# Side-chain swaps in a minibinder against a bacterial phosphohexomutase domain

The target is a bacterial alpha-D-phosphohexomutase C-terminal domain-containing protein.

Target sequence: MPCADREKFSIVSALVEHFRERYEVIDVDGARVLFEEGWGLVRASNTQPVLVARCEARTKEGLDRICGIMKEALRKFPEVGDFEWEF

Starting binder sequence: SGNLTATIRIVPTRGKVEELVRRGNIRRAIRRLEKAIRDNRRMARIFAAELESGRLDPDVRRSTEEDLARARRRVREYEEMLRELRRRLQ

Predicted starting complex, target first:
């Protein structure tokens, strides 16, 4: 039985491949990208048609850098659209 | 922990269109698909131009080829959805 390509899961898979070129990525539940100052995560909800993205860092400057990196990568997918992080 | 965080919930195009259709907002679903098609076509042109330039490292070239293929696939998928929704308005 063929399964339809799910947009949210294909985005997460592409992000794992994209980030592994330069960063350590843990892909157990989405794309968790490790940085010196913290981490960024993009995961697909199993129950809703949404992506959940979260960034964490020790400092505001580190958080801003990680948020920028994650947003730049997500912007490669026009179906994501523009967004502003919620702090 | 004492760390700072930022979060967002994002509804990509297919999910947003499905939500709008469930709510009876067919015209808005159509407009969202039309925008997504335009955006993916624009990105496909950008990726194709980068590949034509001959200036990409091999690993960047491969990922750009994948990005181009994905953008073109998204256009085809959204065009099919658009045709279906337009029939519903007839």
């Amino acid at each position: 039985m063929p399964c339809a390509d799910r947009e949210k899961f294909s985005i997460v898979s592409a992000l794992v491949e994209h980030f592994r070129e330069r960063y350590e990525v843990i892909d157990v539940d989405g794309a968790r990208v490790l940085f010196e100052e913290g981490w960024g995560l993009v995961r697909a909800s199993n129950t809703q048609p949404v992506l959940v993205a979260r960034c964490e860092a020790r400092t505001k400057e580190g958080l801003d850098r990680i948020c920028g990196i994650m947003k730049e990568a997500l912007r490669k997918f026009p179906e994501v659209g523009d967004f502003e992080w919620e702090f | 922990s004492g760390n700072l965080t930022a979060t967002i919930r994002i509804v990509p195009t297919r999910g947003k269109v499905e939500e709008l259709v469930r709510r009876g907002n067919i015209r808005r679903a159509i407009r969202r698909l039309e925008k997504a098609i335009r955006d993916n076509r624009r990105m496909a042109r950008i990726f194709a131009a980068e590949l034509e330039s001959g200036r990409l490292d091999p690993d960047v070239r491969r990922s750009t080829e994948e990005d181009l293929a994905r953008a073109r696939r998204r256009v085809r998928e959204y065009e099919e959805m658009l045709r279906e929704l337009r029939r519903r308005l007839q």

Nothing here rests on measured binding; every structure and outcome is a prediction.

## The binder's first strand and first helix

Does swapping the binder's leucine 4 to lysine and proline 12 to tyrosine improve predicted binding?

No, it is predicted to be worse than the starting design, which serves as the reference. In that design, Leu4 pairs its backbone with the target's Ala57 and rests against Thr59 and Lys60, while Pro12 lies against the target's Glu7, Ile11 and Leu51. The variant cannot be placed reliably. A new positive charge near the target's Lys60 or a bulky ring replacing the rigid proline could each be responsible.

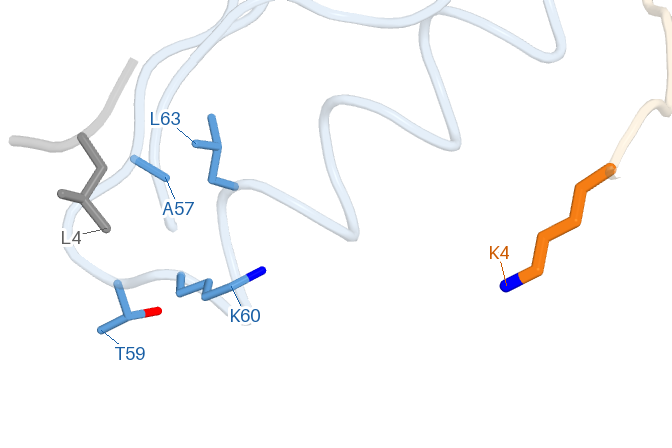
Leucine 4 to lysine, overlaid on the earlier pose, with the old side chain gray, the new one orange and the target's Ala57, Thr59, Lys60 and Leu63 blue. In every panel, a dashed line is a polar contact in that particular model; the text follows the consensus of the predictions, so the two can differ.

What binding outcome is expected from threonine 13 to glutamine?

Binding is likely impaired relative to the reference. Thr13, in helix 1, nestles against the target's Glu79, hydrogen bonds with its backbone and reaches Glu7 through its own backbone. With glutamine, no dependable pose emerges, suggesting that this close fit needs a short side chain.

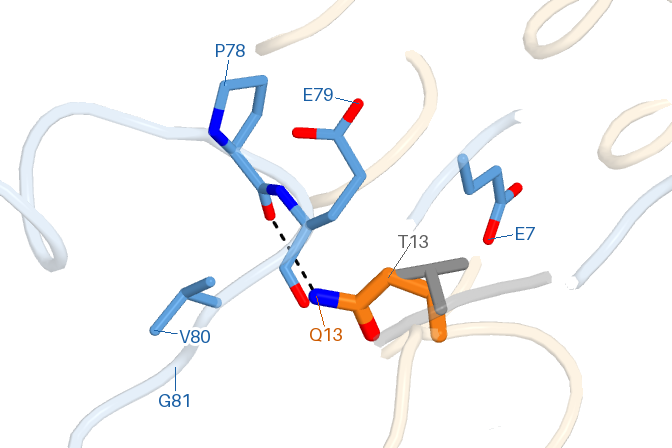
Threonine 13 to glutamine, with the target's Glu7, Pro78, Glu79 and Val80.

## Helix 2 and the target's Pro78

Would the aspartate 39 to glutamate variant be a stronger or a weaker candidate?

Weaker, the prediction suggests. Asp39 leans on the target's Pro78, and with glutamate the binder's placement becomes uncertain. The charge is unchanged, so the extra length is the likely difficulty.

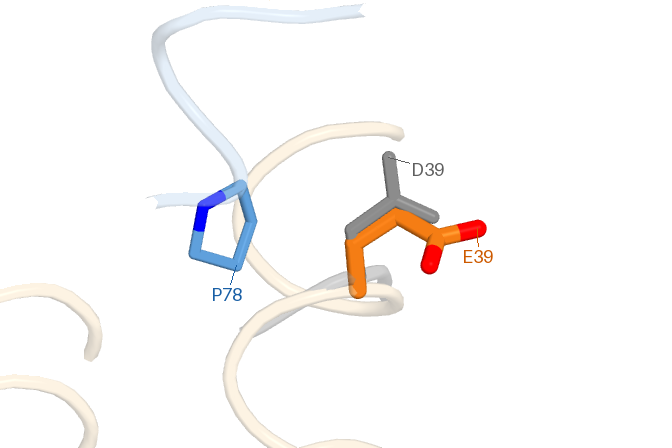
Aspartate 39 to glutamate, beside the target's Pro78.

Which better describes the aspartate 39 to tyrosine variant: a stronger predicted binder than the reference, or a weaker one?

A weaker one, by prediction. Aromatic rings often stack well on proline, yet replacing the aspartate next to the target's Pro78 leaves no trustworthy pose. Both a charged and an uncharged enlargement fare poorly, which points to limited room.

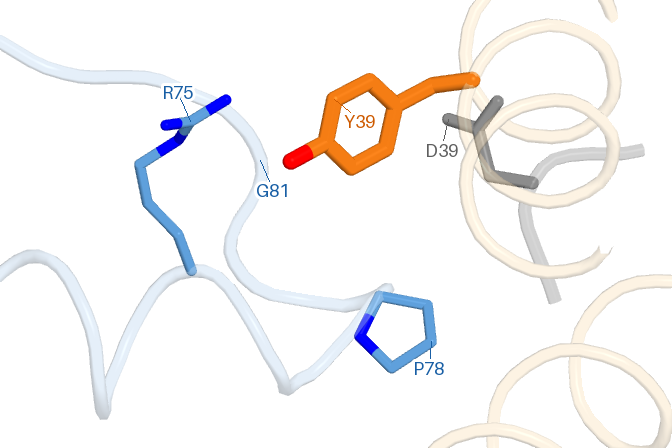
Aspartate 39 to tyrosine, with the target's Arg75, Pro78 and Gly81.

## Along strand 1 and helices 1 and 3

Would you expect threonine 7 to leucine, together with arginine 74 to tyrosine, to destabilise the complex?

Yes, the complex is likely destabilised, and its arrangement is unresolved. In the reference, Thr7 touches the target's Arg54 and pairs its backbone with Glu86. The binder's Arg74, in helix 3, forms salt bridges with the target's Glu7 and Glu79 and a hydrogen bond to Ser10. Leucine favors strands less than threonine does, and tyrosine cannot form salt bridges, so either swap might contribute.

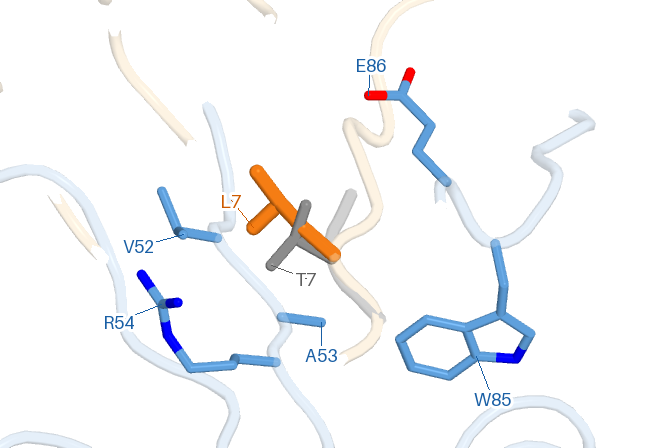
Threonine 7 to leucine, with the target's Val52, Ala53, Arg54, Trp85 and Glu86.

Is a variant with threonine 5 to isoleucine and alanine 6 to isoleucine predicted to bind more tightly or more loosely?

More loosely, according to the prediction, and without a settled pose. Thr5 lies across the target's polar Arg54 and Glu56. Ala6 pairs with the backbone of the target's Cys55 and tucks its methyl group against Leu63, Trp85 and Phe87. Isoleucine may overfill that hydrophobic spot or suit the polar surface poorly.

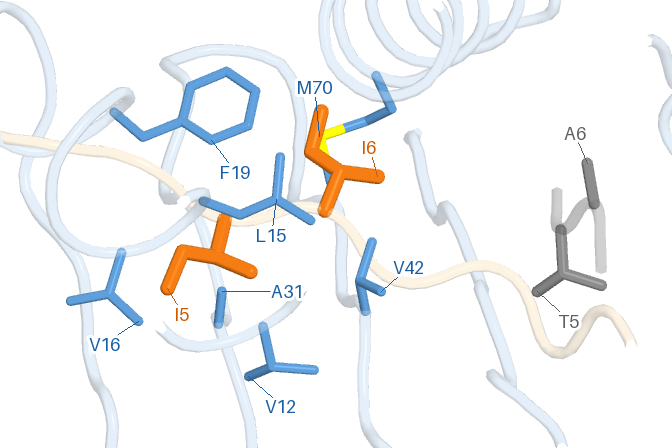
Alanine 6 to isoleucine and threonine 5 to isoleucine, overlaid on the earlier pose, with target residues including Val12, Leu15, Val16 and Phe19.

Do threonine 13 to arginine and glutamate 77 to tyrosine make this a better binder?

No, a worse one is predicted, with no convincing placement. The binder's Glu77 has no lasting contact to lose, whereas Thr13 fits closely against the target's Glu79. Arginine offers a complementary charge but, like glutamine, may be too long. The tyrosine's share is unknown.

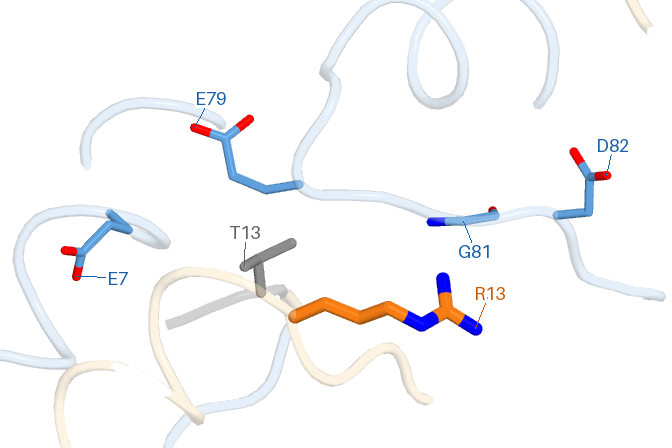
Threonine 13 to arginine, with the target's Glu7, Glu79, Gly81 and Asp82.

How is binding expected to respond to tyrosine 78 to lysine?

It is likely much improved, and this variant becomes the reference. Tyr78, in helix 3, gives the target's Glu7 a hydrogen bond. Lys78 instead forms salt bridges with both Glu7 and Glu79 and lies against the latter. A flexible, positive side chain appears well matched to this acidic pair.

Nearby, the binder's Asn40 gains a hydrogen bond to the target's Glu79, Arg14 gains one to the backbone of the target's Ala4, and Arg70 trades contact with the target's Phe77 for a salt bridge to Glu17. The binder's Arg74 gives up its bridge to Glu7.

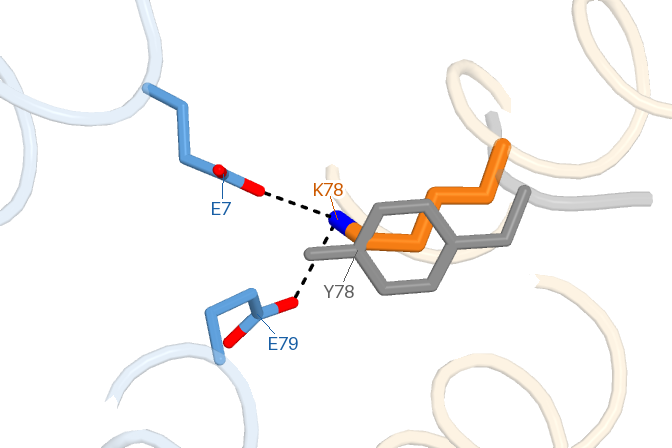
Tyrosine 78 to lysine, with the target's Glu7 and Glu79.

## The strand and its neighbouring helices

Would asparagine 3 to leucine plus isoleucine 10 to valine give a stronger or a weaker candidate?

Much weaker, the prediction suggests, and no reliable complex emerges. Asn3 sits against the target's Glu56. Ile10 pairs its backbone with the target's Leu51 and presses into Val80 and Phe83. Valine may underfill that hydrophobic patch, while leucine puts a greasy group beside an acid; their effects cannot be separated.

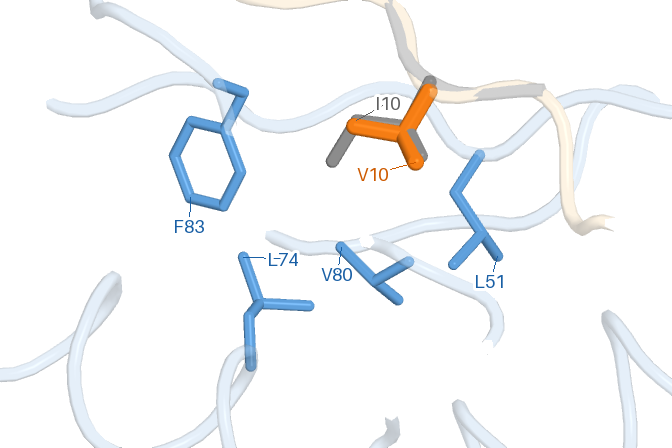
Isoleucine 10 to valine, with the target's Leu51, Leu74, Val80 and Phe83.

With arginine 9 to valine and arginine 14 to leucine, is the variant better described as a stronger or a weaker predicted binder?

A far weaker one, as modelled. Arg9 hydrogen bonds to the target's Gln48 and touches Val50, while Arg14 engages the target's Ala4 and Glu7. Neither replacement keeps a stable contact. The binder shifts, and its Ile8, Pro12 and Asn40 slip off the target's Glu86, Glu79 and Pro78, respectively. One or both long, polar arginines probably help hold it in position.

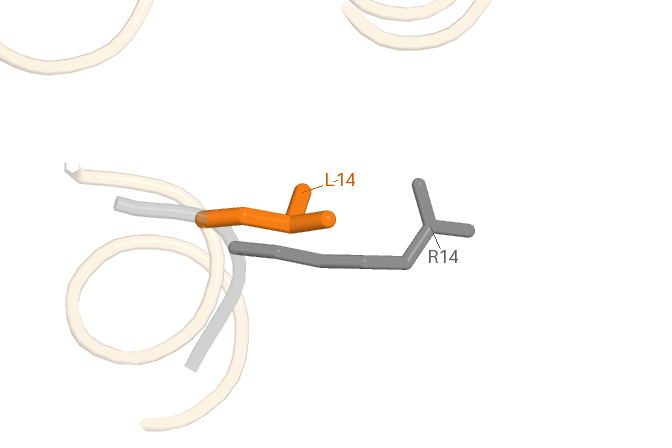
Arginine 14 to leucine, with the old binder overlaid on the new pose and no target residue near enough to draw.

Would you expect arginine 32 to phenylalanine and lysine 78 to asparagine to destabilise the complex?

Yes, it is likely destabilised severely, leaving the pose in doubt. Arg32 only grazes the target's Glu79, but Lys78 bridges Glu7 and Glu79. Short, neutral asparagine cannot replace those salt bridges. That is a plausible cause, though the phenylalanine also removes a positive charge from this acidic region.

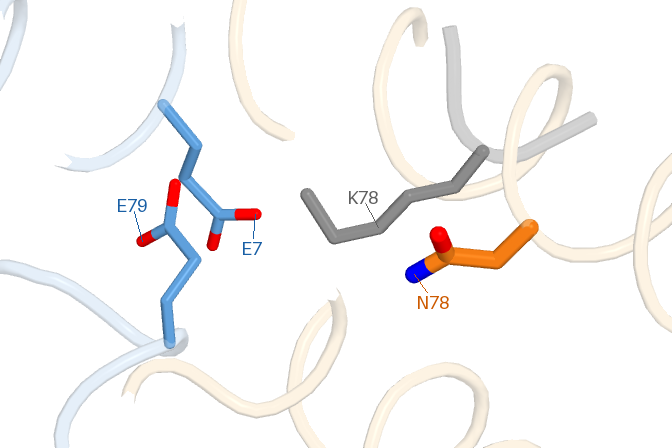
Lysine 78 to asparagine, with the target's Glu7 and Glu79.

Could you say whether threonine 7 to leucine with asparagine 40 to histidine is expected to tighten or loosen binding?

It is expected to loosen binding greatly, and the binder finds no clear position. Thr7 belongs to the strand pairing, beside the target's Arg54 and Glu86. Asn40 touches the target's Pro78 and hydrogen bonds to Glu79, a fit that a histidine ring may disturb. Leu7 has now appeared in two poorer variants, making it suspect, though it is never tested alone.

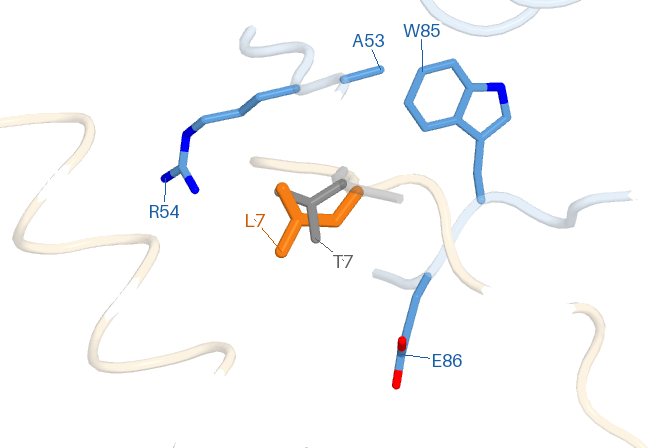
Threonine 7 to leucine, with the target's Ala53, Arg54, Trp85 and Glu86.

Does isoleucine 8 to valine make this a better binder?

No, it is predicted to be about the same, and the reference keeps isoleucine. Both residues pair with the backbone of the target's Ala53 and contact Phe83 and Trp85. Valine loses touch with Glu86 but settles against Ala53. Either branched hydrophobic side chain seems adequate.

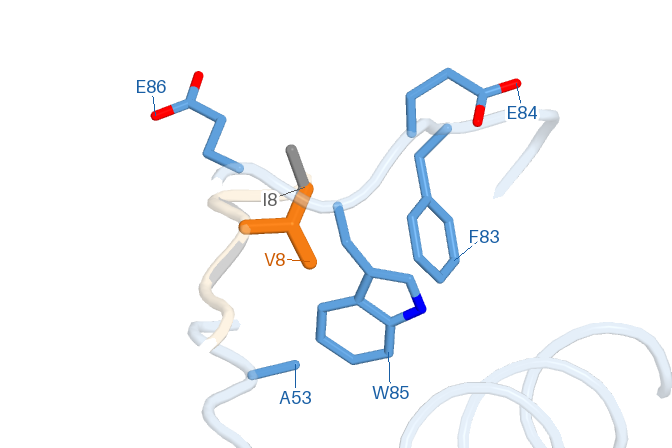
Isoleucine 8 to valine, with the target's Ala53, Phe83, Trp85 and Glu86.

## Helices 2 and 3, the strand and its adjoining loop

What is the expected outcome of alanine 36 to serine combined with arginine 74 to phenylalanine?

Binding is likely improved, and both swaps enter the reference. Ala36 has no persistent contact, whereas Ser36 hydrogen bonds to the target's Glu79. Phe74 replaces a salt bridge to Glu79 with a ring lying against the target's Glu7, Ser10 and Glu79. The binder's Thr13 also gains a hydrogen bond to Glu79, although its Asp67 and Arg70 lose their salt bridges.

With Lys78 supplying charge, position 74 may be free to provide surface contact. The earlier tyrosine there came with Leu7 and without Lys78, so it is no direct comparison. Neither present swap can claim the gain alone.

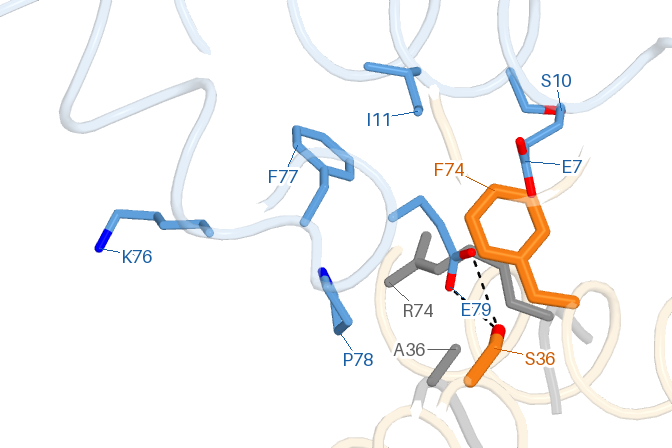
Arginine 74 to phenylalanine and alanine 36 to serine, with target residues including Glu7, Ser10, Ile11 and Glu79.

Would leucine 4 to phenylalanine plus lysine 78 to arginine yield a stronger or a weaker candidate?

A much weaker one, going by the prediction. Locally, little looks amiss: Phe4 keeps leucine's contacts and adds the target's Arg58 and Leu63, and Arg78 retains the bridges to Glu7 and Glu79. However, the binder's Pro12 loses touch with the target's Glu79, Thr13 loses its backbone pairing there, and Arg70 leaves the target's Ala14. Either larger side chain may nudge the binder out of its best fit.

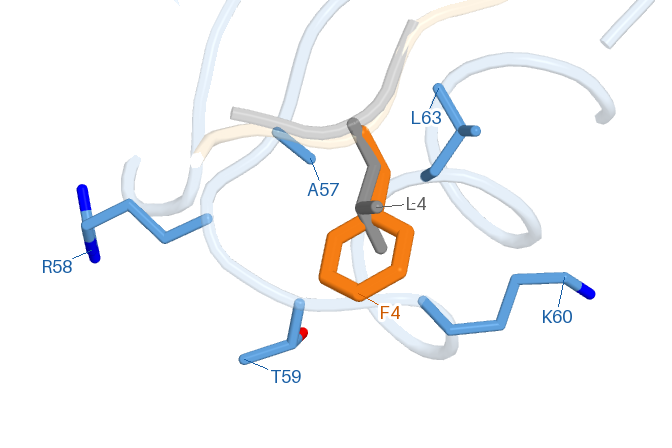
Leucine 4 to phenylalanine, with the target's Ala57, Arg58, Thr59, Lys60 and Leu63.

Which better describes a variant with isoleucine 8 to valine and aspartate 39 to glycine: stronger or weaker in predicted binding?

Stronger, as modelled, and both swaps are carried into the reference. Val8 makes the same exchange as before, leaving the target's Glu86 for Ala53. Gly39 only brushes the target's Pro78, but the binder's Asn40 regains contact with that proline, and Arg32 hydrogen bonds to the backbone of the target's Glu79.

Since valine alone made little difference in the previous background, glycine is the likelier source of the gain. Removing the side chain may let helix 2 settle closer, consistent with the poorer results for glutamate and tyrosine.

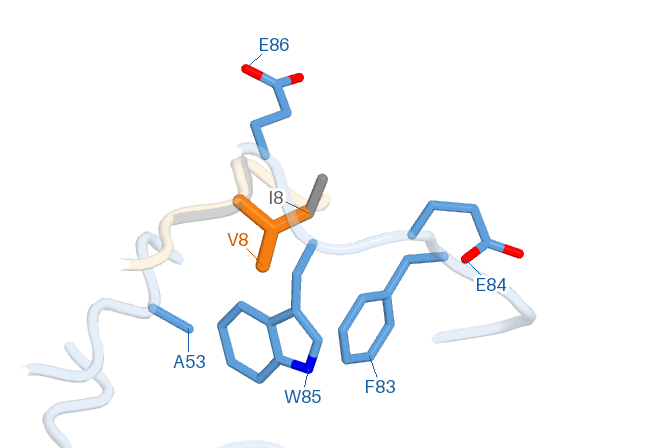
Isoleucine 8 to valine, with the target's Ala53, Phe83, Trp85 and Glu86.

Would you expect leucine 4 to methionine and arginine 70 to tyrosine to destabilise the complex?

Yes, it is likely destabilised a great deal. Met4 preserves leucine's contacts with the target's Ala57, Thr59 and Lys60. Arg70 rests on the target's Ser10, which Tyr70 scarcely reaches. The binder also loses hydrogen bonds from Ser36 to Glu79 and from Arg73 to Ser10, and its Met43 leaves the target's Pro78. These losses along the helices cast suspicion on the tyrosine without clearing the methionine.

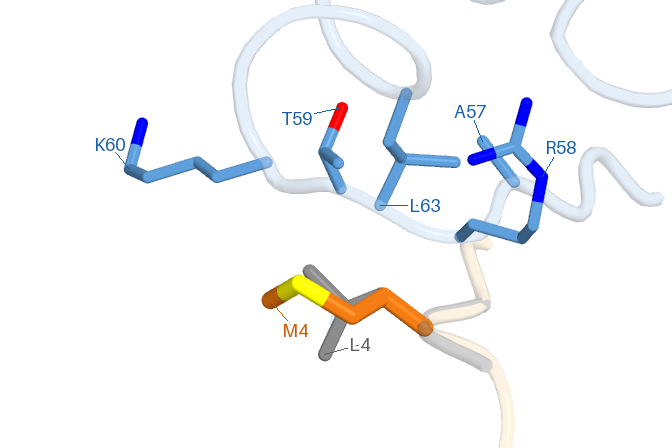
Leucine 4 to methionine, with the target's Ala57, Arg58, Thr59, Lys60 and Leu63.

Is the valine 11 to tryptophan variant predicted to bind more tightly or more loosely than the reference?

Neither; it is predicted to bind about as well, and valine stays. Val11, in the loop after the strand, skims the target's Pro49, Val50 and Glu79, whereas tryptophan rests on Val50. The binder's Ile10 gains contact with the target's Leu74 while Val8 loses Ala53. The position seems to tolerate bulk without rewarding it.

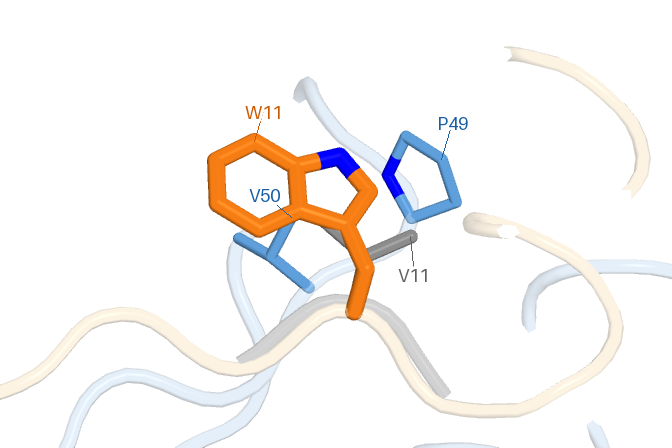
Valine 11 to tryptophan, with the target's Pro49 and Val50.

## The interface as a whole

The best design carries Val8, Ser36, Gly39, Phe74 and Lys78. It has a confidently modelled interface and is predicted to bind far better than the starting design.

Final binder sequence: SGNLTATVRIVPTRGKVEELVRRGNIRRAIRRLEKSIRGNRRMARIFAAELESGRLDPDVRRSTEEDLARARRFVREKEEMLRELRRRLQ

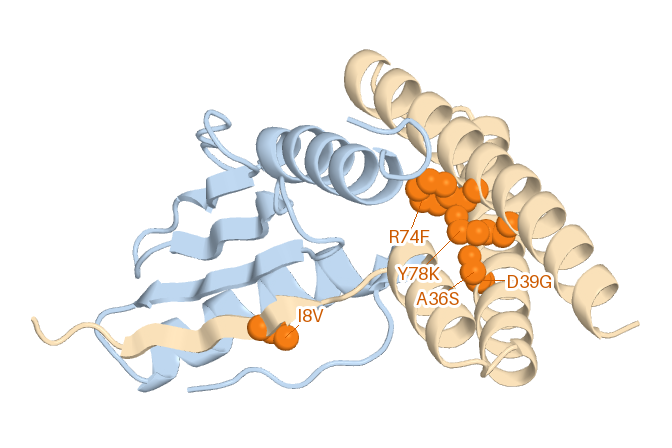
The final complex, with the target pale blue, the binder pale orange and side chains that differ from the start as orange spheres.

The predictions favor a binder strand that pairs with the target's backbone from Leu51 to Ala57 and at Glu86. Its hydrophobic contacts come from Leu4, a small Ala6, valine or isoleucine at 8, and Ile10, with the last three lining the patch around the target's Phe83, Trp85 and Phe87. Threonines at binder positions 5 and 7 suit the target's polar Arg54.

The other focus is the target's Glu7 and Glu79. Here the predictions favor lysine at binder position 78, the clearest single gain, with short hydrogen-bonding side chains at 13, 36 and 40. Phe74 is favored in company with Ser36, and position 39 appears best left minimal beside the target's Pro78.

They disfavor longer side chains at binder positions 13 and 39. On the less certain evidence of paired swaps, they also discourage replacing Leu4, Thr7 or Arg70, enlarging Ala6, and making both Arg9 and Arg14 hydrophobic. Added bulk is worth little unless the surrounding contacts survive it.